The target was the small ribosomal subunit protein uS8 from a bacterium of the Parcubacteria group. The site was a largely charged surface formed by helices, strands and loops, and the binder was a 63-residue miniprotein with two helices. Every structure and every effect on binding described here came from computational prediction, not from measurement.

Target sequence: MTDPIADMLTRIKNAYAVKKETVSVPYSKFKYALAQVLGKEGFVMEVERKGRGVKRTIAIKLNYVEGEPAVTNFKRISKPGQRTYSGYSEISKHRRGRGMAILSTPQGLLTDKEARKNKIGGEILCEIW

Starting binder sequence: GPSPEEREDLREELEELRAFLKLLEFLYEMDKAEGDRAEAARSERWYRRTVAKMERIEARLAQ

On the target, Tyr32, Gln36, Gly39 and Lys40 lay along a helix in the middle of the site. Arg49, Arg52 and Arg56 formed a basic patch to one side, while Glu114, Lys117 and Asn118 lay to the other. Each mutant was compared with the reference, the best design up to that point, which was initially the starting binder.

## Mutant 1: position 30

The swap p.Met30Phe, in the binder's first helix, ranked worse. Methionine had lain against target Glu114, Lys117 and Asn118, whereas phenylalanine no longer reached Glu114. A flexible chain probably followed this polar surface better than a rigid ring.

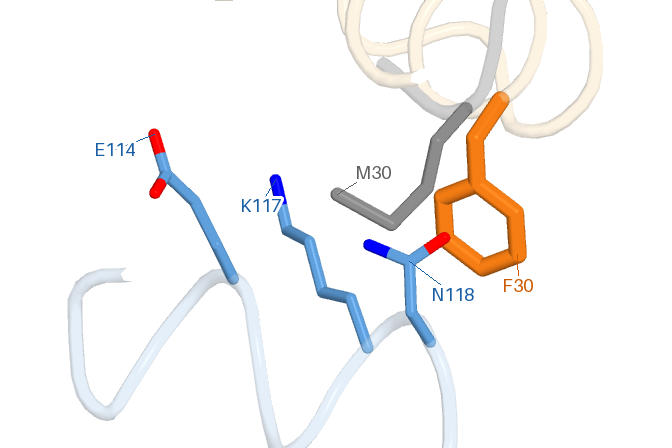
The swap p.Met30Phe beside target Glu114, Lys117 and Asn118, with the old side chain gray, the new one orange and target residues blue. Each close-up shows one of several predicted models, with close polar atoms joined by dashes; the description keeps to bonds found in a majority of the models.

## Mutant 2: position 46

Predicted affinity fell with p.Trp46Gln in the second helix. Tryptophan had covered target Gly39 and Lys40, but glutamine touched only Lys40. Glycine leaves a helix surface exposed, and the broad indole ring probably covered that space as a small amide could not.

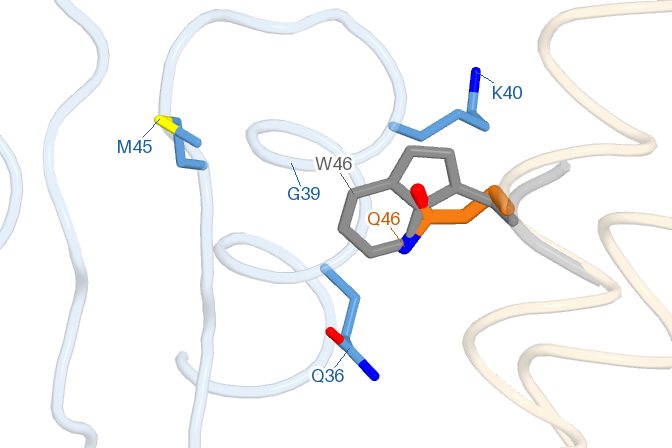
The swap p.Trp46Gln with target Gln36, Gly39, Lys40 and Met45.

## Mutant 3: positions 12 and 24

Together, p.Glu12Pro and p.Leu24Val in the first helix caused a large predicted loss. The mutant could not be placed reliably on the target. Glu12 had formed salt bridges with target Arg49 and Arg56, and Leu24 had rested against target Lys40. Proline removes the charge and disrupts helices, making it a plausible culprit, though the shorter valine may have contributed.

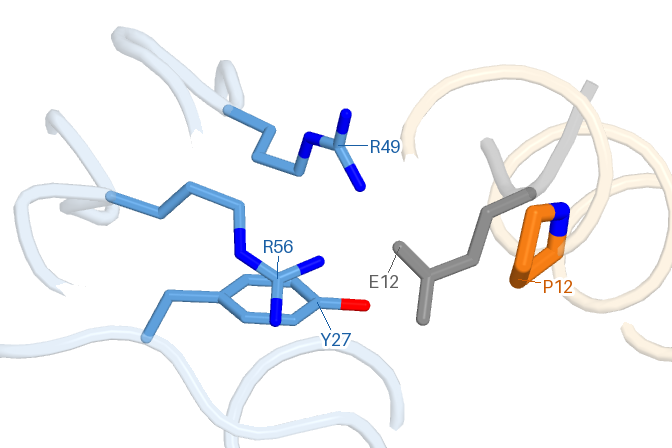
The swap p.Glu12Pro with target Tyr27, Arg49 and Arg56.

## Mutant 4: position 42

Computed binding went up sharply with p.Arg42Lys in the second helix. Arginine had leaned on target Lys40, whereas lysine formed a salt bridge with target Glu41. Binder Trp46 also gained a hydrogen bond to target Gln36. Since both side chains are positive, the benefit probably came from placing the charge better. This mutant became the reference.

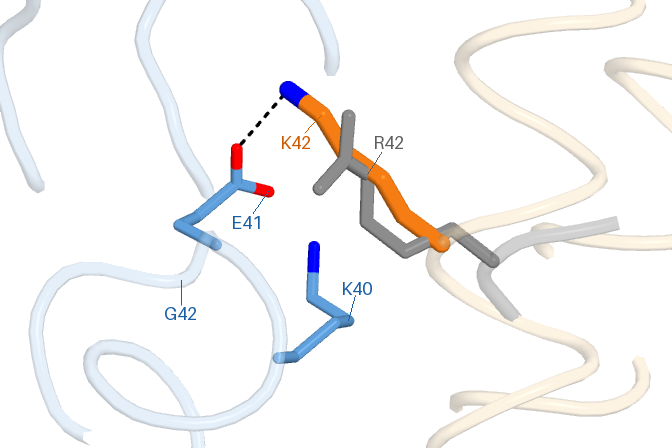
The swap p.Arg42Lys with target Lys40, Glu41 and Gly42.

## Mutant 5: position 13

The first-helix swap p.Glu13His left the ranking about the same. Histidine kept glutamate's hydrogen bond to target Tyr32 and its contact with target Arg49, and also set its ring against Tyr32. Binder Trp46 lost its hydrogen bond to target Gln36, perhaps offsetting that addition. The reference was unchanged.

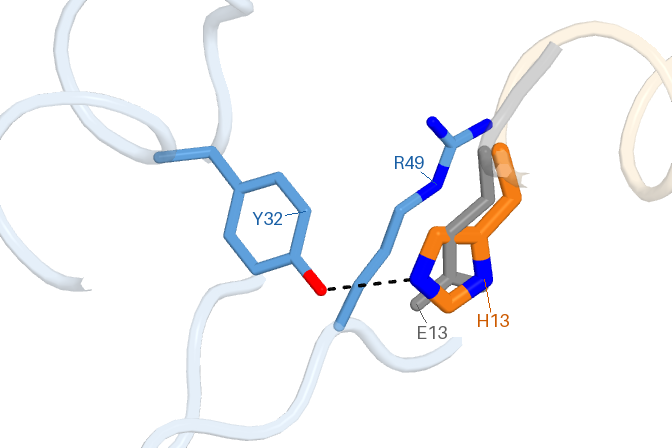
The swap p.Glu13His with target Tyr32 and Arg49.

## Mutant 6: positions 17 and 24

The mutant carrying p.Leu17Phe and p.Leu24Ile, both in the first helix, ranked far worse. Phenylalanine met target Tyr32 as leucine had, but isoleucine lost hold of target Lys40. Binder Trp46 also lost its contact with target Gly39 and its hydrogen bond to Gln36. Either the larger ring or isoleucine's branching near the backbone may have disturbed the fit.

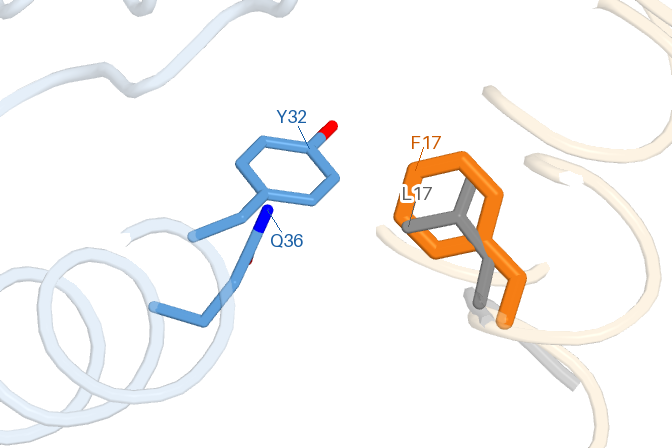
The swap p.Leu17Phe with target Tyr32 and Gln36.

## Mutant 7: positions 13 and 20

Combining p.Glu13His with p.Phe20Gln in the first helix gave a predicted gain. His13 again lay against target Tyr32 and Arg49. Gln20 met target Gln36 as phenylalanine had, and binder Trp46 now also reached target Val47. Because His13 alone had been neutral, the gain probably depended on Gln20, alone or in combination, perhaps because a slimmer side chain fitted more easily. Both swaps entered the reference.

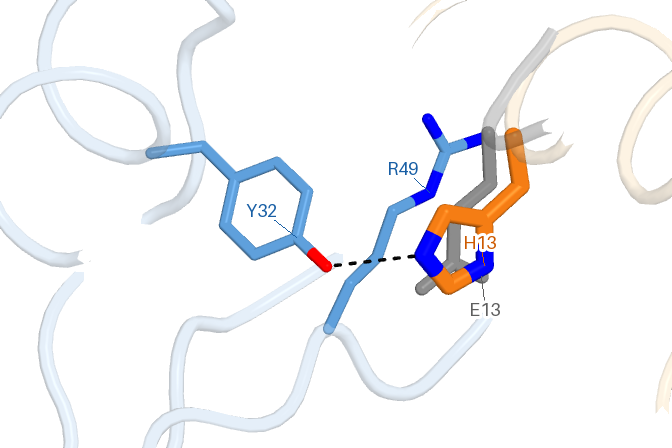
The swap p.Glu13His, part of this double mutant, with target Tyr32 and Arg49.

## Mutant 8: positions 20 and 46

The predicted effect of p.Gln20Tyr in the first helix with p.Trp46Thr in the second was negative. Tyrosine added a hydrogen bond to the backbone of target Gln36. Threonine, however, kept only target Lys40, giving up tryptophan's contacts with Gln36, Gly39 and Val47. As in mutant 2, removing the indole was the likely cost.

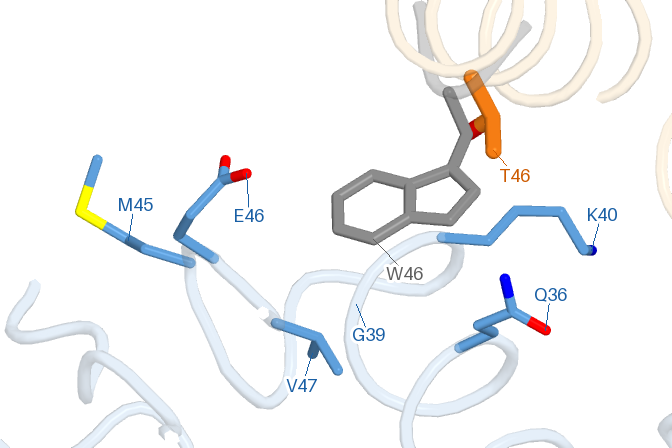
The swap p.Trp46Thr with target Gln36, Gly39, Lys40 and Val47.

## Mutant 9: positions 24 and 53

Computed binding hardly moved with p.Leu24Met in the first helix and p.Lys53Ile in the second. Methionine preserved the contact with target Lys40. Isoleucine lost lysine's hydrogen bond to the backbone of target Val47 and only grazed target Glu46. That bond appeared dispensable, or was offset by new contacts elsewhere. Neither swap was kept.

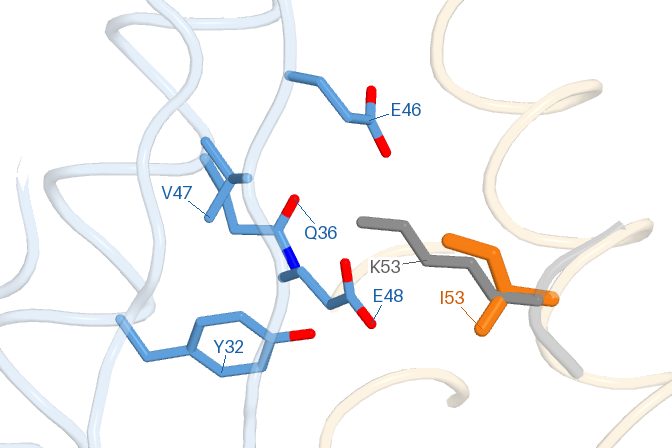
The swap p.Lys53Ile with target Glu46, Val47 and Glu48.

## Mutant 10: position 18

With p.Arg18Gln in the first helix, predicted affinity was essentially unchanged. Neither side chain made lasting contact with the target, which probably explained the indifference. Arginine was retained.

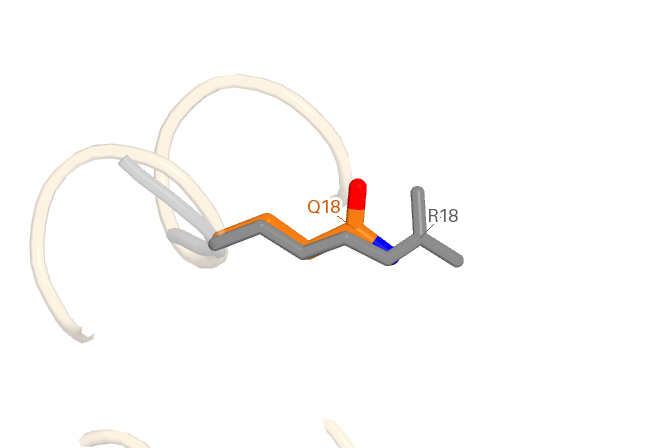
The swap p.Arg18Gln, with no target residue near enough to be drawn.

## Mutant 11: positions 31 and 39

The pair p.Asp31Asn and p.Glu39Gln, in the first and second helices respectively, ranked level with the reference. At binder position 31, a salt bridge to target Lys117 became a hydrogen bond. At position 39, glutamine removed a negative charge near target Glu41 and Glu114 and hydrogen-bonded to Glu41. Lost attraction and relieved repulsion may have cancelled. Neither swap was adopted.

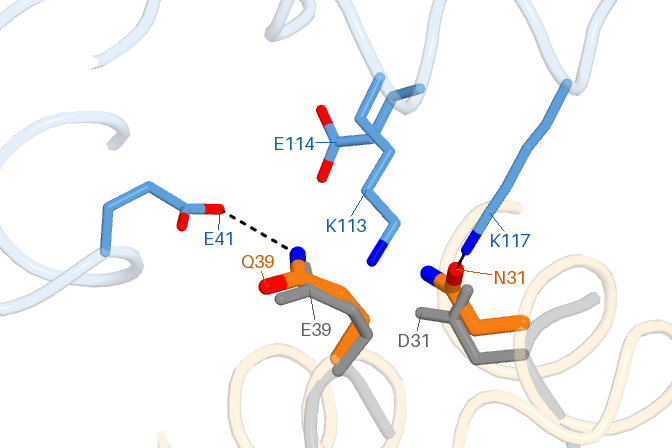
The swaps p.Asp31Asn and p.Glu39Gln with target Glu41, Lys113, Glu114 and Lys117.

## Mutant 12: positions 12 and 49

Computed binding went down with p.Glu12Gln in the first helix and p.Arg49Glu in the second. Gln12 merely brushed target Arg49 and Arg56, where glutamate had formed salt bridges. The binder's own Arg49 had paired with target Glu46, and its acidic replacement found no stable partner. Both swaps removed complementary charges, so either could have been responsible.

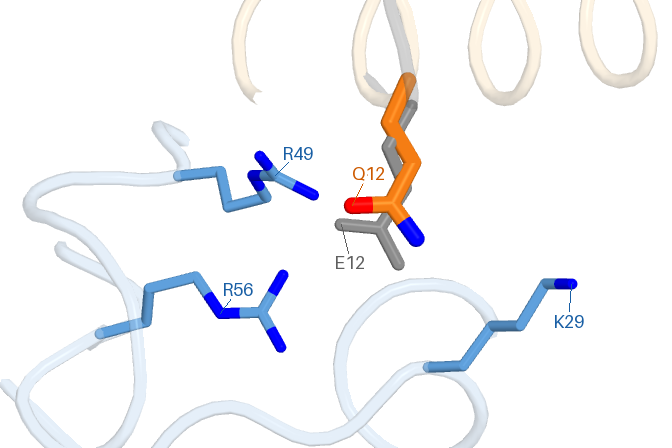
The swap p.Glu12Gln with target Lys29, Arg49 and Arg56.

## Mutant 13: positions 16 and 45

Predicted affinity fell steeply with p.Glu16Tyr in the first helix and p.Arg45His in the second. No dependable binding arrangement emerged. Glu16 had hydrogen-bonded to target Tyr27, touched Tyr32 and paired with target Arg49. Binder Arg45 had hydrogen-bonded to the backbone of target Gly39 and Lys40, which the shorter histidine might not reach. The two effects could not be separated.

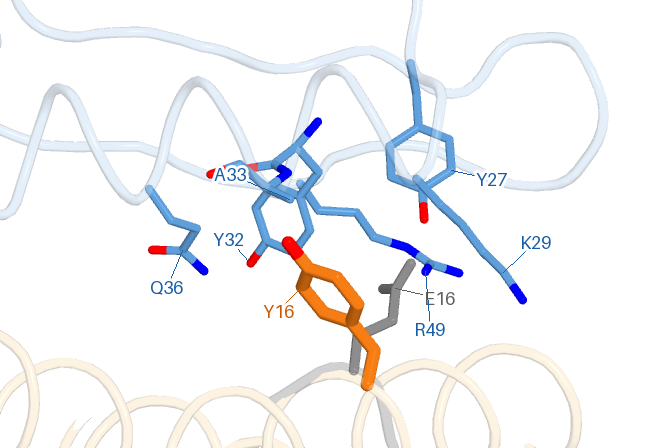
The swap p.Glu16Tyr, overlaid on the reference's pose, with target Tyr27, Lys29, Tyr32 and Arg49.

## Mutant 14: positions 16 and 47

The mutant with p.Glu16Phe in the first helix and p.Tyr47Arg in the second ranked better. Phenylalanine gave up glutamate's polar bonds to target Tyr27 and Arg49 and settled among target Lys29, Tyr32, Ala33 and Gln36. Binder position 47 made no persistent target contact before or after. Burial of the ring was therefore the likelier cause, though it was not tested alone. Both swaps joined the reference.

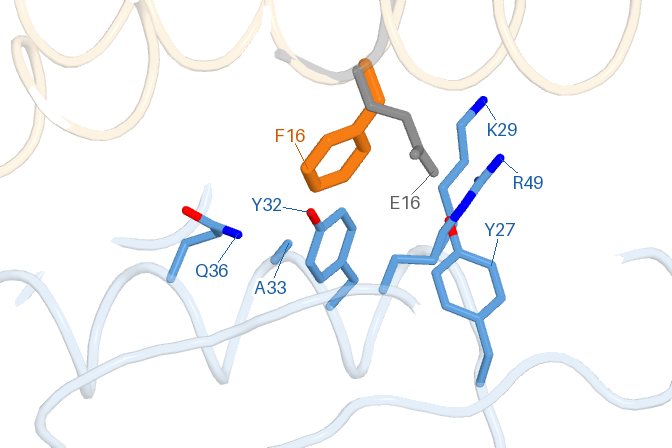
The swap p.Glu16Phe with target Lys29, Tyr32, Ala33 and Gln36.

## Mutant 15: positions 13 and 16

A predicted loss followed p.His13Leu and p.Phe16Glu in the first helix. Leucine stayed against target Tyr32 and Arg49 but could not hydrogen-bond to the tyrosine. Glu16 recovered its bonds to target Tyr27 and Arg49 while losing the ring's contacts with Tyr32, Ala33 and Gln36. This was consistent with a preference for Phe16, although the missing hydrogen bond at position 13 may also have mattered.

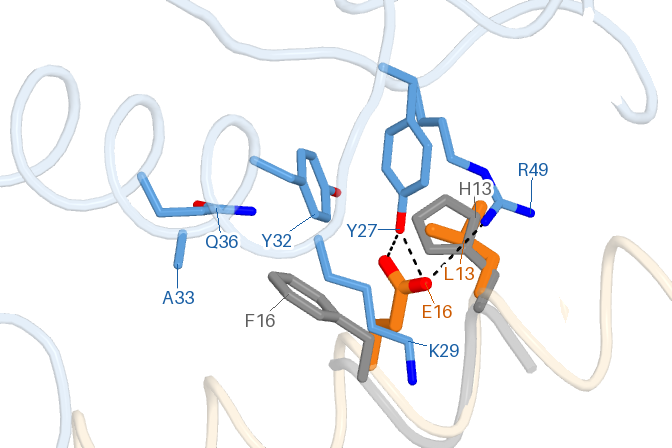
The swaps p.His13Leu and p.Phe16Glu with target Tyr27, Lys29, Tyr32 and Arg49.

## Mutant 16: position 60

Near the end of the second helix, p.Arg60Asp had a neutral predicted effect. It removed a positive charge near target Arg52, but aspartate established no contact of its own. Repulsion at this edge was probably weak, and arginine stayed.

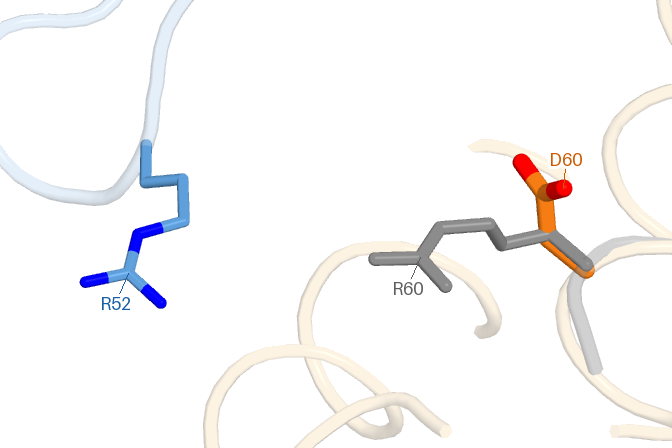
The swap p.Arg60Asp with target Arg52.

## Mutant 17: positions 20 and 42

Computed binding dropped sharply with p.Gln20Phe in the first helix and p.Lys42Gln in the second. Phenylalanine still met target Gln36, but the uncharged Gln42 lost the salt bridge to target Glu41. Binder Arg45 also lost its hydrogen bond to the backbone of target Gly39. Both swaps altered positions involved in earlier gains, so both may have contributed.

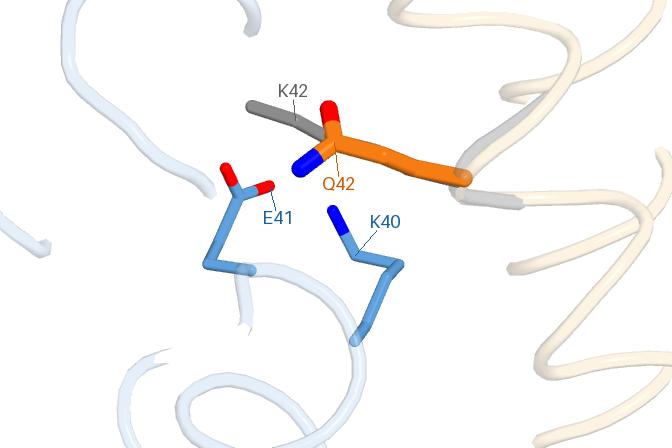
The swap p.Lys42Gln with target Lys40 and Glu41.

## Mutant 18: position 20

The first-helix swap p.Gln20Leu ranked about even with the reference. Leucine lay against target Gln36 just as glutamine had, suggesting that moderate size mattered more here than polarity. Glutamine was retained.

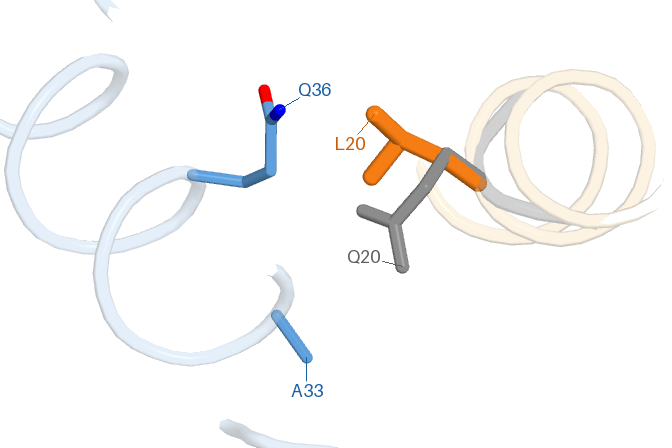
The swap p.Gln20Leu with target Ala33 and Gln36.

## Mutant 19: positions 23 and 31

The predicted effect of p.Leu23Glu with p.Asp31Asn, both in the first helix, was strongly negative. The prediction yielded no trustworthy complex. Leu23 had only skimmed target Gln107, Leu109 and Leu110, while Asp31 had paired with target Lys117. Since Asn31 had been tolerated in mutant 11, suspicion fell on placing a charge beside the target's leucines, though the combination could have been responsible.

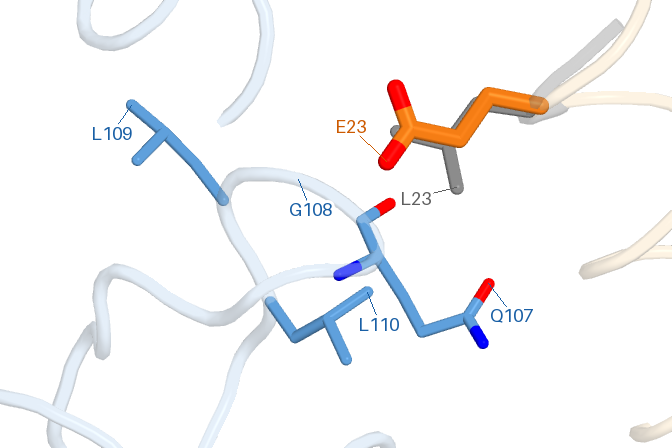
The swap p.Leu23Glu, overlaid on the reference's pose, with target Gln107, Leu109 and Leu110.

## The resulting design

The best design was mutant 14, which carried p.Glu13His, p.Glu16Phe, p.Phe20Gln, p.Arg42Lys and p.Tyr47Arg. It ranked far better than the starting binder, and its interface was predicted with confidence.

Final binder sequence: GPSPEEREDLREHLEFLRAQLKLLEFLYEMDKAEGDRAEAAKSERWRRRTVAKMERIEARLAQ

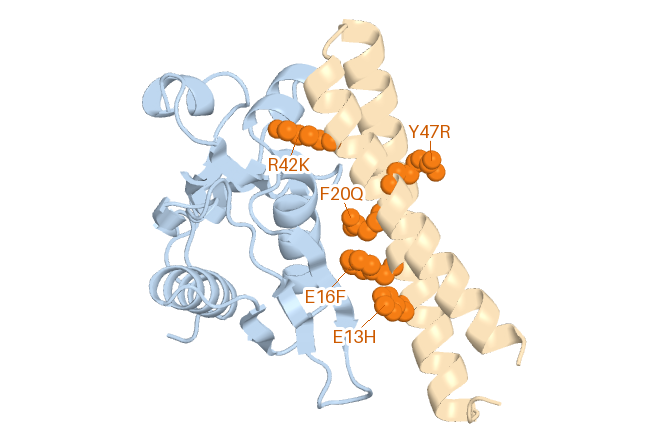
The final complex, with the target pale blue, the binder pale orange and side chains that differ from the start shown as orange spheres.

## What the target wanted

The predictions favored close packing along the target's central helix. Binder Trp46 covered target Gly39 and Lys40, and Phe16 lay between target Lys29, Tyr32, Ala33 and Gln36. Binder position 13 accepted histidine or glutamate, each hydrogen-bonding to target Tyr32. Position 20 suited glutamine or leucine, position 24 leucine or methionine, and position 30 methionine over phenylalanine.

Around this core, the predictions favored well-placed charges. The clearest case was binder Lys42 opposite target Glu41. The best design also kept acidic binder residues 6, 9 and 12 against the target's arginine patch, Asp31 and Asp36 against target Lys117, Arg45 at the backbone of target Gly39, and binder Arg49 against target Glu46. None of these was tested alone.

The predictions argued against shrinking binder Trp46. With less certainty, because the swaps came in pairs, they also disfavored proline or glutamine at binder position 12, glutamate at 23, valine or isoleucine at 24, glutamine at 42, histidine at 45 and glutamate at 49. The swaps tried at positions 18 and 60 made little predicted difference.